# Nanobody mutations at the surface of a nucleotidyltransferase domain

The target was a polymerase beta nucleotidyltransferase domain-containing protein from the PVC group of bacteria, possibly a single domain of it. Its site comprised a largely hydrophobic helix face, an adjacent β-strand and nearby loops. All structures and outcomes here were computed, and none was measured experimentally.

Target sequence: MSVNLDKLPQAVEALVRLGARRVILFGSAAECPEKANDIDLAVEGIPDSRILDADVELMKILECPFDLVSRDMSPRFYDIVRDYGRVLHG

Starting nanobody (VHH) sequence: QVQLQESGGGLVQAGGSLKLSCTASGLISSITYMGWFRQIARKKREFVASINTIDGSTNYLDSVKGRFIISRDDAKNTLYLQMNSLKPEDTAVYYCAAVSREYTDDGWRSRMYWGQGTQVTVSS

Structure prediction before any mutation:
């Protein structure tokens, strides 16, 4: 399964519609896109009650494996990723 | 942590039916969504159908609505796709996918898993 980064703008737009104030790409897709096998995203601003909606939107849009981390549910990890990741929105 | 195995693909005449299965194993209690995707030759992989494992709600690609039915057997941890009124343009490799909510040392995250695919060929 290869990563298709062409859909990333659409995924960001969907996350923003769900309340994301910041979207960060991290992991291999941020560091070496040519070798990435999944898309790792971190978000802040999406309410916990809407995270499952974000999951299904990403499932439908990205067409490849993904990880999604939210600030509210993983605050320490989010702060680390914010320092080293690629900001896509916010 | 989640393994997905598809089965049920094959060759079928246009207008016919076929039922795909996908059995999930491993850390299956954390799965929140399951779905089907397909990759038509020389095209990008596209979403076909999904089911929320908690409340049972479903979504479908517009072109398959009324022809395809996604369902799940909780006791067998098996996802199904009943494909009716098949057309040659439905020819594709069909993939099972699952999204889980997992607790890790870094907190909660959503993670998506994929099967290896099963070929469906619809002849005219």
């Amino acid at each position: 399964m290869s990563v298709n980064l062409d859909k990333l703008p659409q995924a960001v737009e969907a996350l923003v519609r769900l309340g994301a104030r910041r979207v960060i790409l991290f992991g291999s897709a941020a560091e070496c896109p040519e070798k990435a096998n999944d898309i790792d995203l971190a978000v802040e601003g999406i309410p916990d009650s809407r995270i499952l909606d974000a999951d299904v939107e990403l499932m439908k849009i990205l067409e490849c494996p993904f990880d999604l981390v939210s600030r509210d549910m993983s605050p320490r990890f989010y702060d680390i990723v914010r320092d080293y990741g690629r900001v896509l929105h916010g | 942590q989640v393994q997905l195995q598809e089965s049920g693909g094959g060759l079928v005449q246009a207008g016919g039916s076929l039922k795909l299965s996908c059995t999930a194993s491993g850390l299956i209690s954390s799965i929140t969504y399951m779905g089907w995707f397909r990759q038509i030759a020389r095209k990008k992989r596209e979403f076909v159908a999904s089911i929320n494992t908690i409340d049972g709600s479903t979504n479908y690609l517009d072109s398959v609505k009324g022809r395809f039915i996604i369902s799940r057997d909780d006791a067998k941890n098996t996802l199904y796709l009943q494909m009716n009124s098949l057309k040659p343009e439905d020819t594709a490799v069909y993939y099972c996918a699952a999204v889980s909510r997992e607790y890790t040392d870094d907190g909660w995250r959503s993670r998506m898993y994929w099967g290896q695919g099963t070929q469906v060929t619809v002849s005219s």

Numbering was sequential along each chain. Each step mutated the incumbent, the best design so far, and was compared with it.

## The CDR3 strand and neighboring loops

Step 1 mutated binder Ser110 to Leu. This CDR3 serine hydrogen-bonded to target Asp55 and paired its backbone with target Leu68. The mutant ranked worse and could not be placed confidently on the target. Leucine lacks the hydroxyl and probably crowded the paired strands.

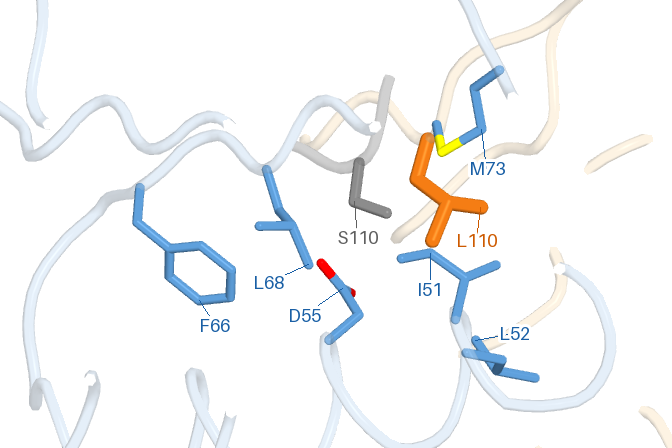
Ser110 to Leu near target Asp55 and Leu68, with the old side chain gray, the new one orange and target residues blue. The close-ups each come from a single predicted structure, whose polar contacts are dashed; a bond that most other predictions lack is treated as absent in the text.

Step 2 changed the same Asp55-bonded serine, Ser110, to His. This was predicted to weaken binding and gave no reliable pose. Histidine can donate a hydrogen bond, so polarity alone seemed insufficient at that size.

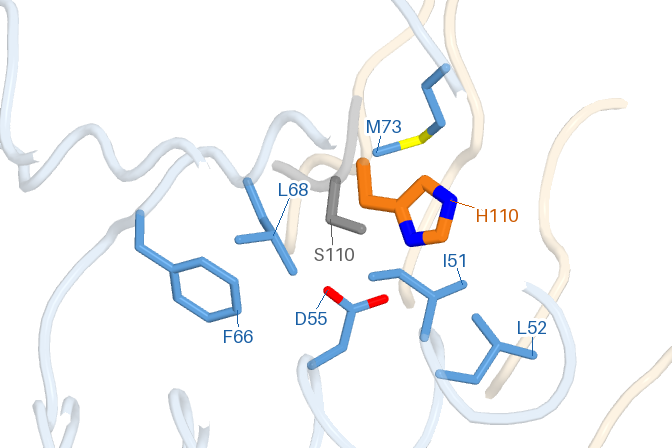
Ser110 to His near target Asp55 and Leu68.

Step 3 combined Ser110 to Ile with Asp106 to Thr, also in CDR3. Asp106 had packed against target Phe77, its backbone bonding to target Ser74. The pair was inferior by the score, with an uncertain pose. Losing the serine could have sufficed, leaving the threonine's effect unknown.

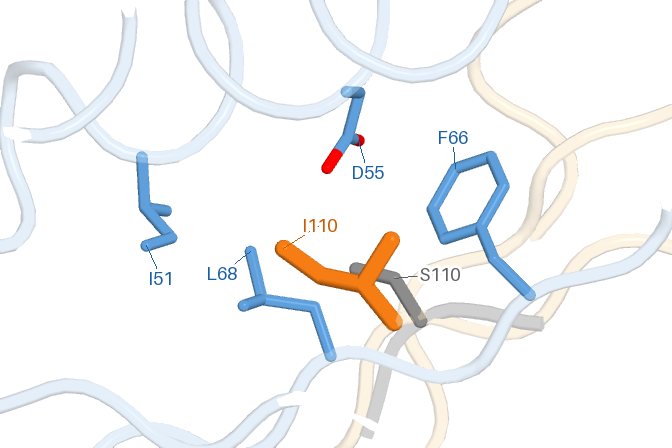
Ser110 to Ile near target Asp55 and Leu68.

In step 4, Thr32 to Val altered a CDR1 residue resting on target Leu52. It ranked worse, and no convincing complex emerged. Since the two side chains are similar in shape, the hydroxyl may have mattered, although the contacts did not show how.

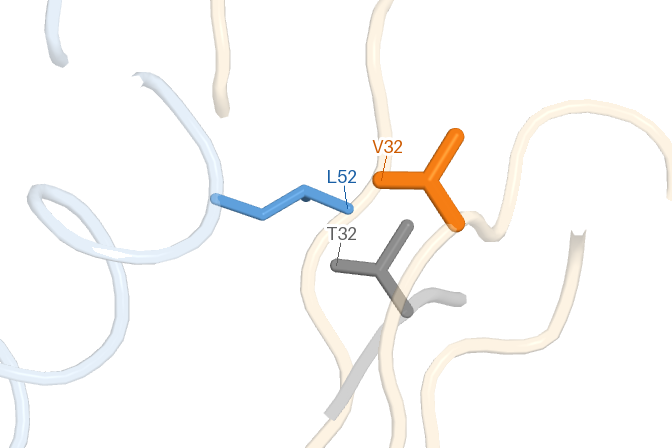
Thr32 to Val beside target Leu52.

Step 5 mutated CDR3 Arg111 to Met, replacing a residue that packed and formed a salt bridge with target Asp67. The change was expected to hurt, and the pose became unreliable. Methionine kept much of the length but lost the charge, which was probably important.

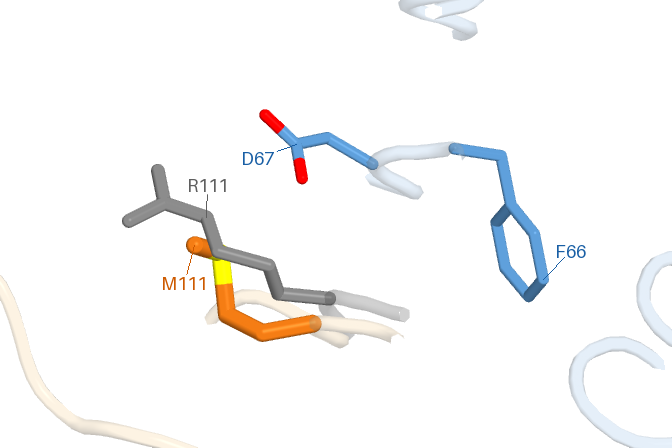
Arg111 to Met beside target Phe66 and Asp67.

Step 6 paired Ser50 to Arg, at a CDR2 position grazing target Val56, with Ser110 to Asn, at the Asp55 contact. This design was predicted to bind more weakly and lacked a dependable pose. Either enlargement could have caused crowding.

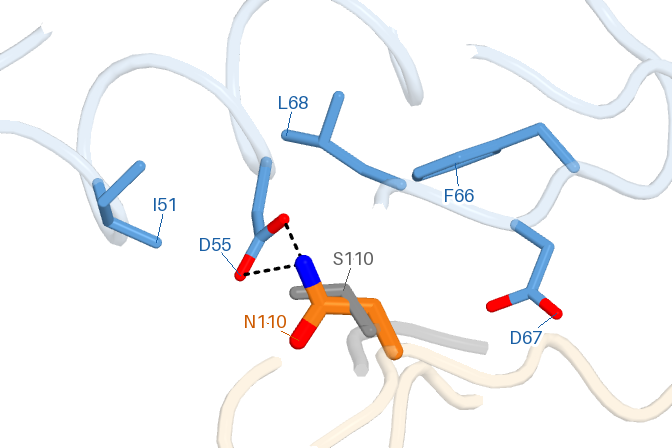
Ser110 to Asn near target Asp55 and Leu68.

Step 7 mutated Ile54 to Leu in CDR2, where the isoleucine only brushed target Leu52. The ranking was essentially unchanged, so the incumbent stayed. Leucine made no lasting contact, as suited a peripheral position, while binder Lys44 came near the like-charged target Lys7.

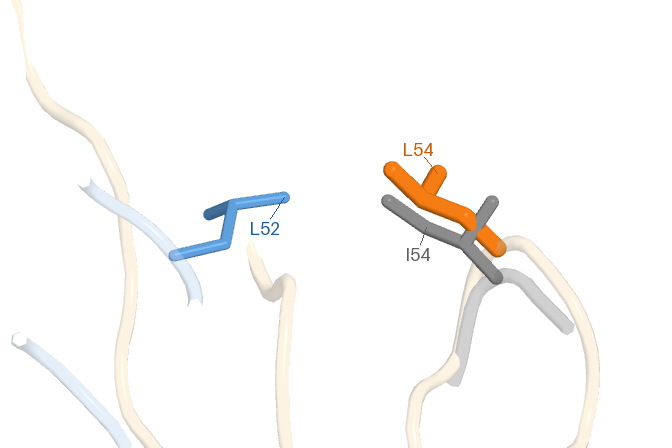
Ile54 to Leu near target Leu52.

Step 8 changed CDR3 Arg101, which lay against target Leu52, to Ile. The result ranked worse and had no well-defined pose. Despite the hydrophobic partner, a short, branched side chain perhaps could not replace arginine's reach or its charged tip.

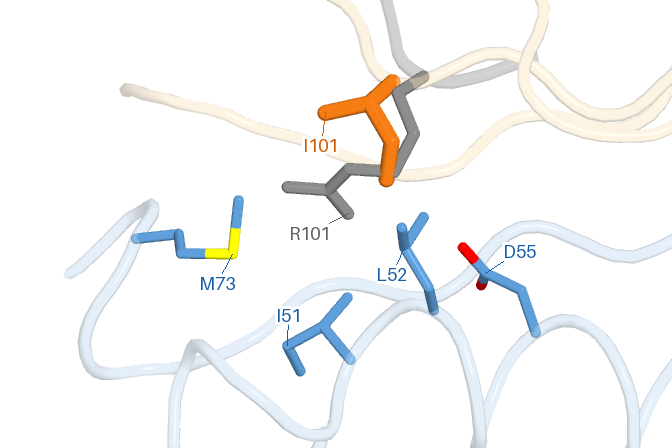
Arg101 to Ile near target Ile51, Leu52 and Asp55.

## The target strand and the face opposite its helix

Step 9 mutated CDR3 Arg109 to Tyr. The arginine formed a salt bridge with target Asp67 and packed on target Val69. The mutation was predicted to strengthen binding and entered the incumbent. Tyrosine packed against Asp67, and its broad ring may have covered the strand well enough to outweigh the lost bridge, particularly with Arg111 still supplying a positive charge.

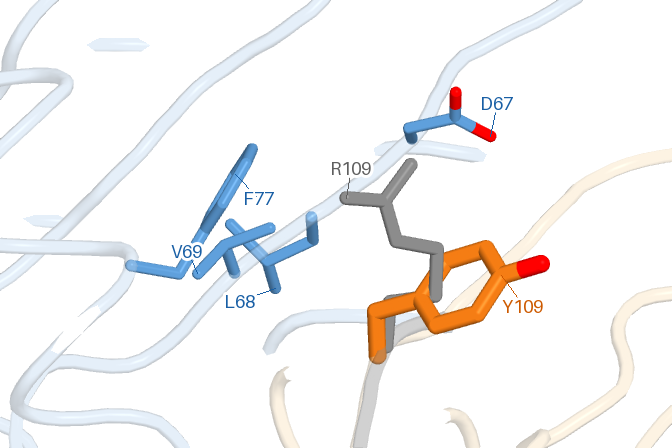
Arg109 to Tyr beside target Asp67, Val69 and Phe77.

Step 10 mutated Ser50 to Gly in CDR2, where the serine now lightly touched target Met59. The design ranked far better and became the incumbent. Glycine made no stable contact, and binder Thr32 lost its packing on target Leu52. Removing the side chain may have let the helix settle more comfortably, but the contacts did not explain so large a gain.

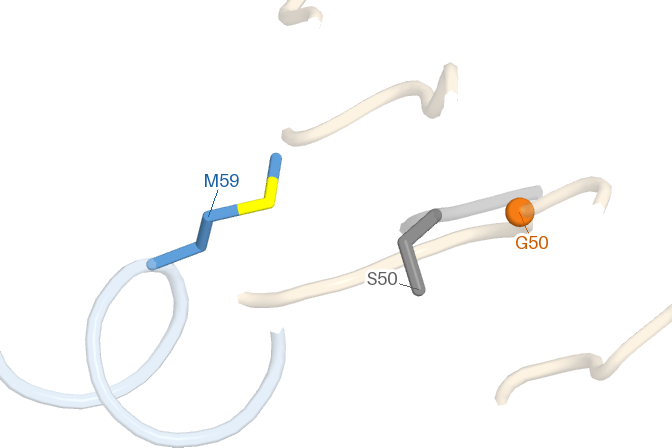
Ser50 to Gly near target Met59.

In step 11, Asn59 to Glu altered a CDR2 residue in marginal contact with target Lys60. The score was about level, and the mutation was not kept. Glutamate did form a salt bridge with Lys60, but the cost of shedding water may have offset the attraction.

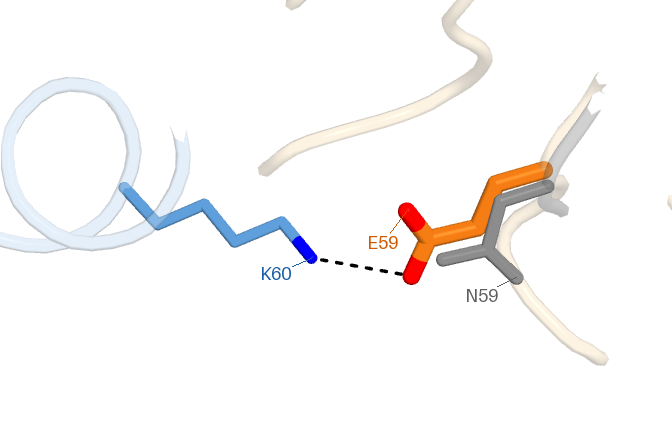
Asn59 to Glu beside target Lys60.

Step 12 mutated Ala97 to Ile at the base of CDR3, where alanine just reached target Met59. It was far inferior by the score. Isoleucine packed on Met59, and binder Phe37, Phe47 and Arg101 gained contacts with target Glu63, Met59 and Ile51, respectively. However, binder Asp106 lost the contacts it had by then with target Ser74 and Arg76. The added bulk probably shifted the binder at the expense of the CDR3 tip.

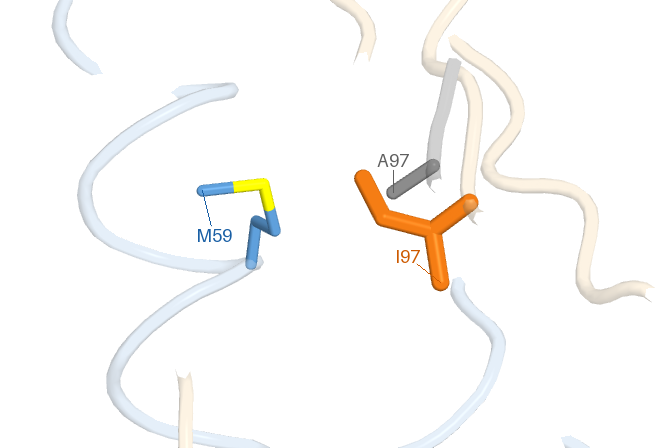
Ala97 to Ile beside target Met59.

## CDR3 and the residues around target Met59

Step 13 mutated Ser110, still bonded to target Asp55 and Leu68, to Met. Predicted binding was much weaker, with no trustworthy pose. Even a flexible side chain apparently could not replace the small hydroxyl-bearing one.

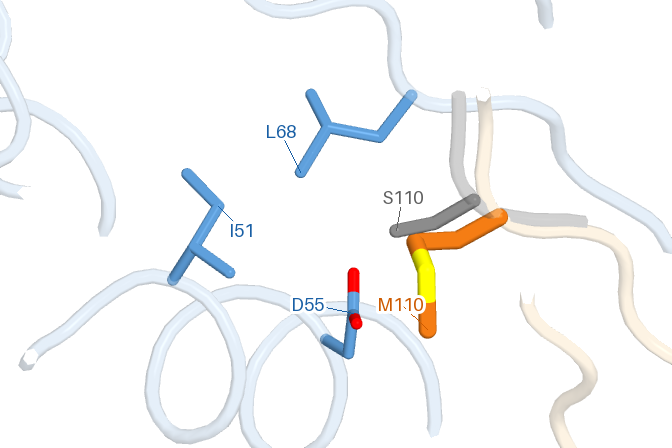
Ser110 to Met near target Ile51, Asp55 and Leu68.

Step 14 changed Ala97, at the edge of target Met59, to Leu. This ranked far worse. Leucine packed on Met59 and reproduced the gains and losses seen with isoleucine, implicating volume more than branching.

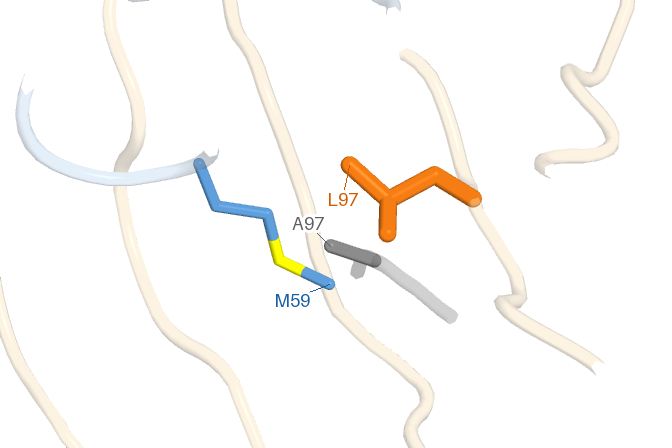
Ala97 to Leu beside target Met59.

Step 15 mutated CDR1 Tyr33, which packed on target Val56 and Met59, to Trp. The mutation was expected to hurt greatly and left the pose unresolved. The larger indole probably did not fit against the helix.

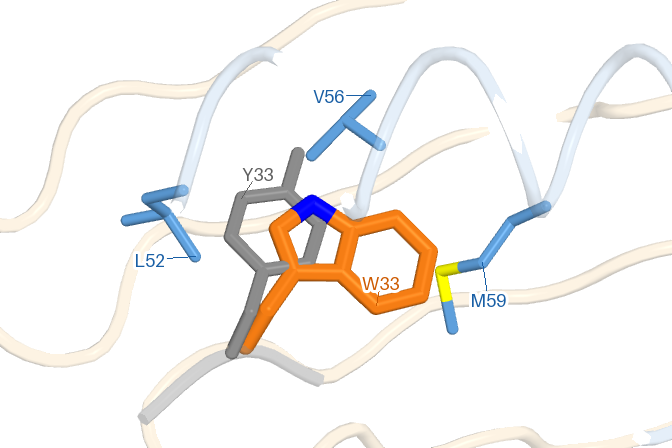
Tyr33 to Trp near target Leu52, Val56 and Met59.

Step 16 combined Arg111 to Tyr with Met112 to Val in CDR3. Arg111 bridged to target Asp67, while Met112 packed on target Met59 and Phe66 and paired with the Phe66 backbone. The double mutant was far inferior by the score and could not be positioned reliably. Lost charge and shortened hydrophobic reach were both plausible causes, and their shares could not be separated.

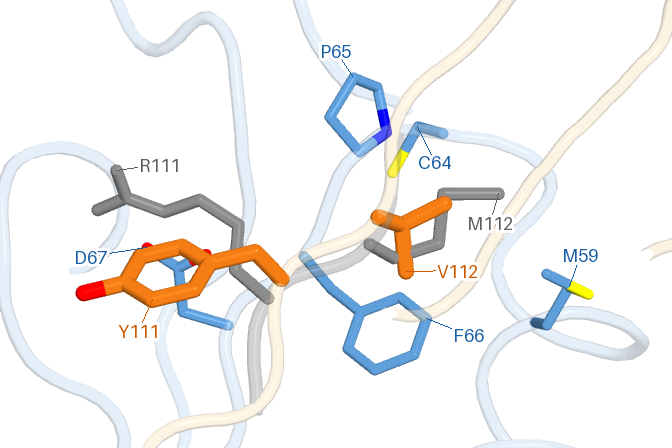
Arg111 to Tyr and Met112 to Val near target Met59, Phe66 and Asp67.

Step 17 mutated Tyr109, by then packed on target Asp67 and Val69, to Val. The design was predicted to bind far more weakly. Valine touched the same two residues, but binder Asp106 exchanged its contacts with target Ser74 and Arg76 for packing on Phe77. A large side chain at 109 may have helped hold the CDR3 tip in place.

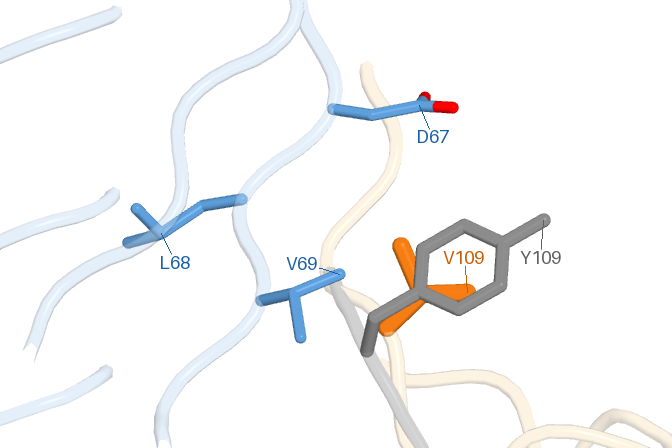
Tyr109 to Val beside target Asp67 and Val69.

Step 18 changed CDR3 Ala98, which scarcely contacted target Met59, to Pro. It ranked about the same and was not retained. Proline made no persistent contact, and the backbone apparently tolerated its ring.

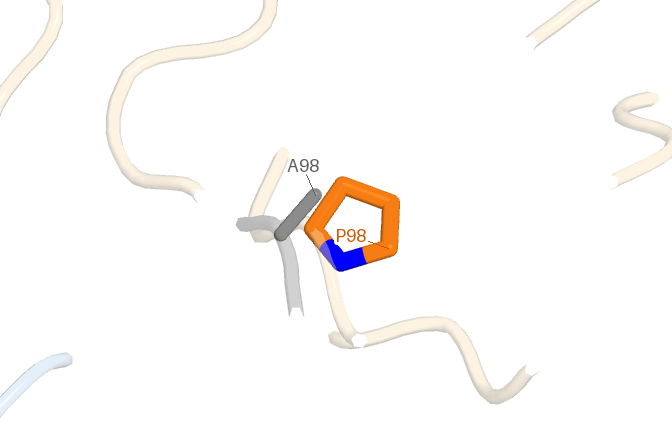
Ala98 to Pro, with no target residue close enough to be drawn.

Step 19 combined Asn59 to Glu with Tyr103 to Pro. Asn59 grazed target Lys60, whereas Tyr103 in CDR3 had no regular target contact. The pair ranked better and became the incumbent. Glu59 bridged to Lys60, and Pro103 stayed clear of the target. Elsewhere, binder Lys44 gained a salt bridge with target Glu63, binder Thr104 a hydrogen bond with target Ser74, and binder Asp106 packing on target Pro75. Since Glu59 alone had made little difference, proline may have helped by shaping the loop, either independently or together with the glutamate; it was never tried alone.

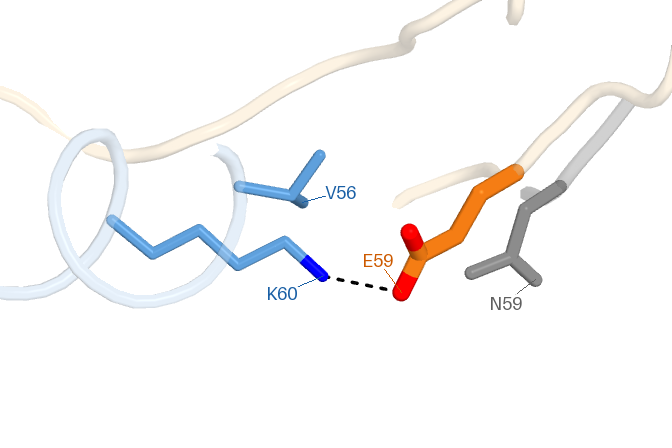
Asn59 to Glu near target Val56 and Lys60.

## The interface as a whole

The best design was that of step 19, carrying Ser50 to Gly, Asn59 to Glu, Tyr103 to Pro and Arg109 to Tyr. It ranked far better than the start and had a confidently predicted interface.

Final sequence: QVQLQESGGGLVQAGGSLKLSCTASGLISSITYMGWFRQIARKKREFVAGINTIDGSTEYLDSVKGRFIISRDDAKNTLYLQMNSLKPEDTAVYYCAAVSREPTDDGWYSRMYWGQGTQVTVSS

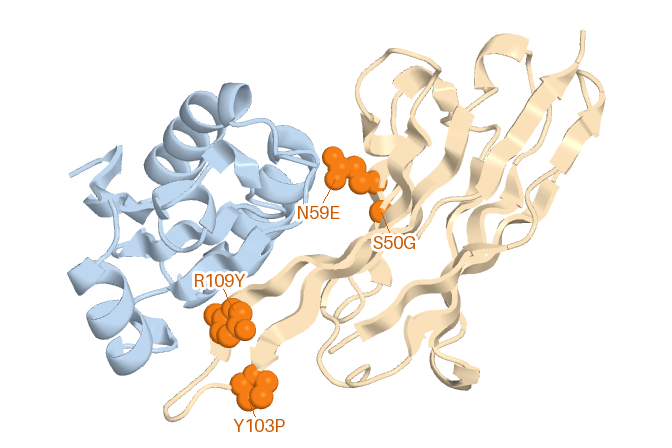
The final complex, with the target pale blue, the binder pale orange and side chains that differ from the start as orange spheres.

The predictions favored a CDR3 paired with the target strand, through binder Ser110 and Met112 opposite target Leu68 and Phe66. Along this segment they preferred a broad aromatic at 109, a small hydroxyl at 110 for target Asp55 and a positive charge at 111 for target Asp67. On the helix, target Met59 was enclosed by binder Tyr33, Phe37, Val99 and Met112, and the small residues Gly50 and Ala97 were favored nearby. At the CDR3 tip, binder Thr104, Asp106 and Trp108 engaged the target stretch from Met73 to Arg76. Pro103 and Glu59 in the binder were supported only as a pair.

The predictions disfavored added bulk at binder positions 33, 97 and 110, valine at 109, and hydrophobic replacements of Thr32, Arg101 or Arg111. Extra packing or an extra salt bridge did not by itself improve the ranking, and every variant that detached binder Asp106 from target Ser74 and Arg76 ranked far worse.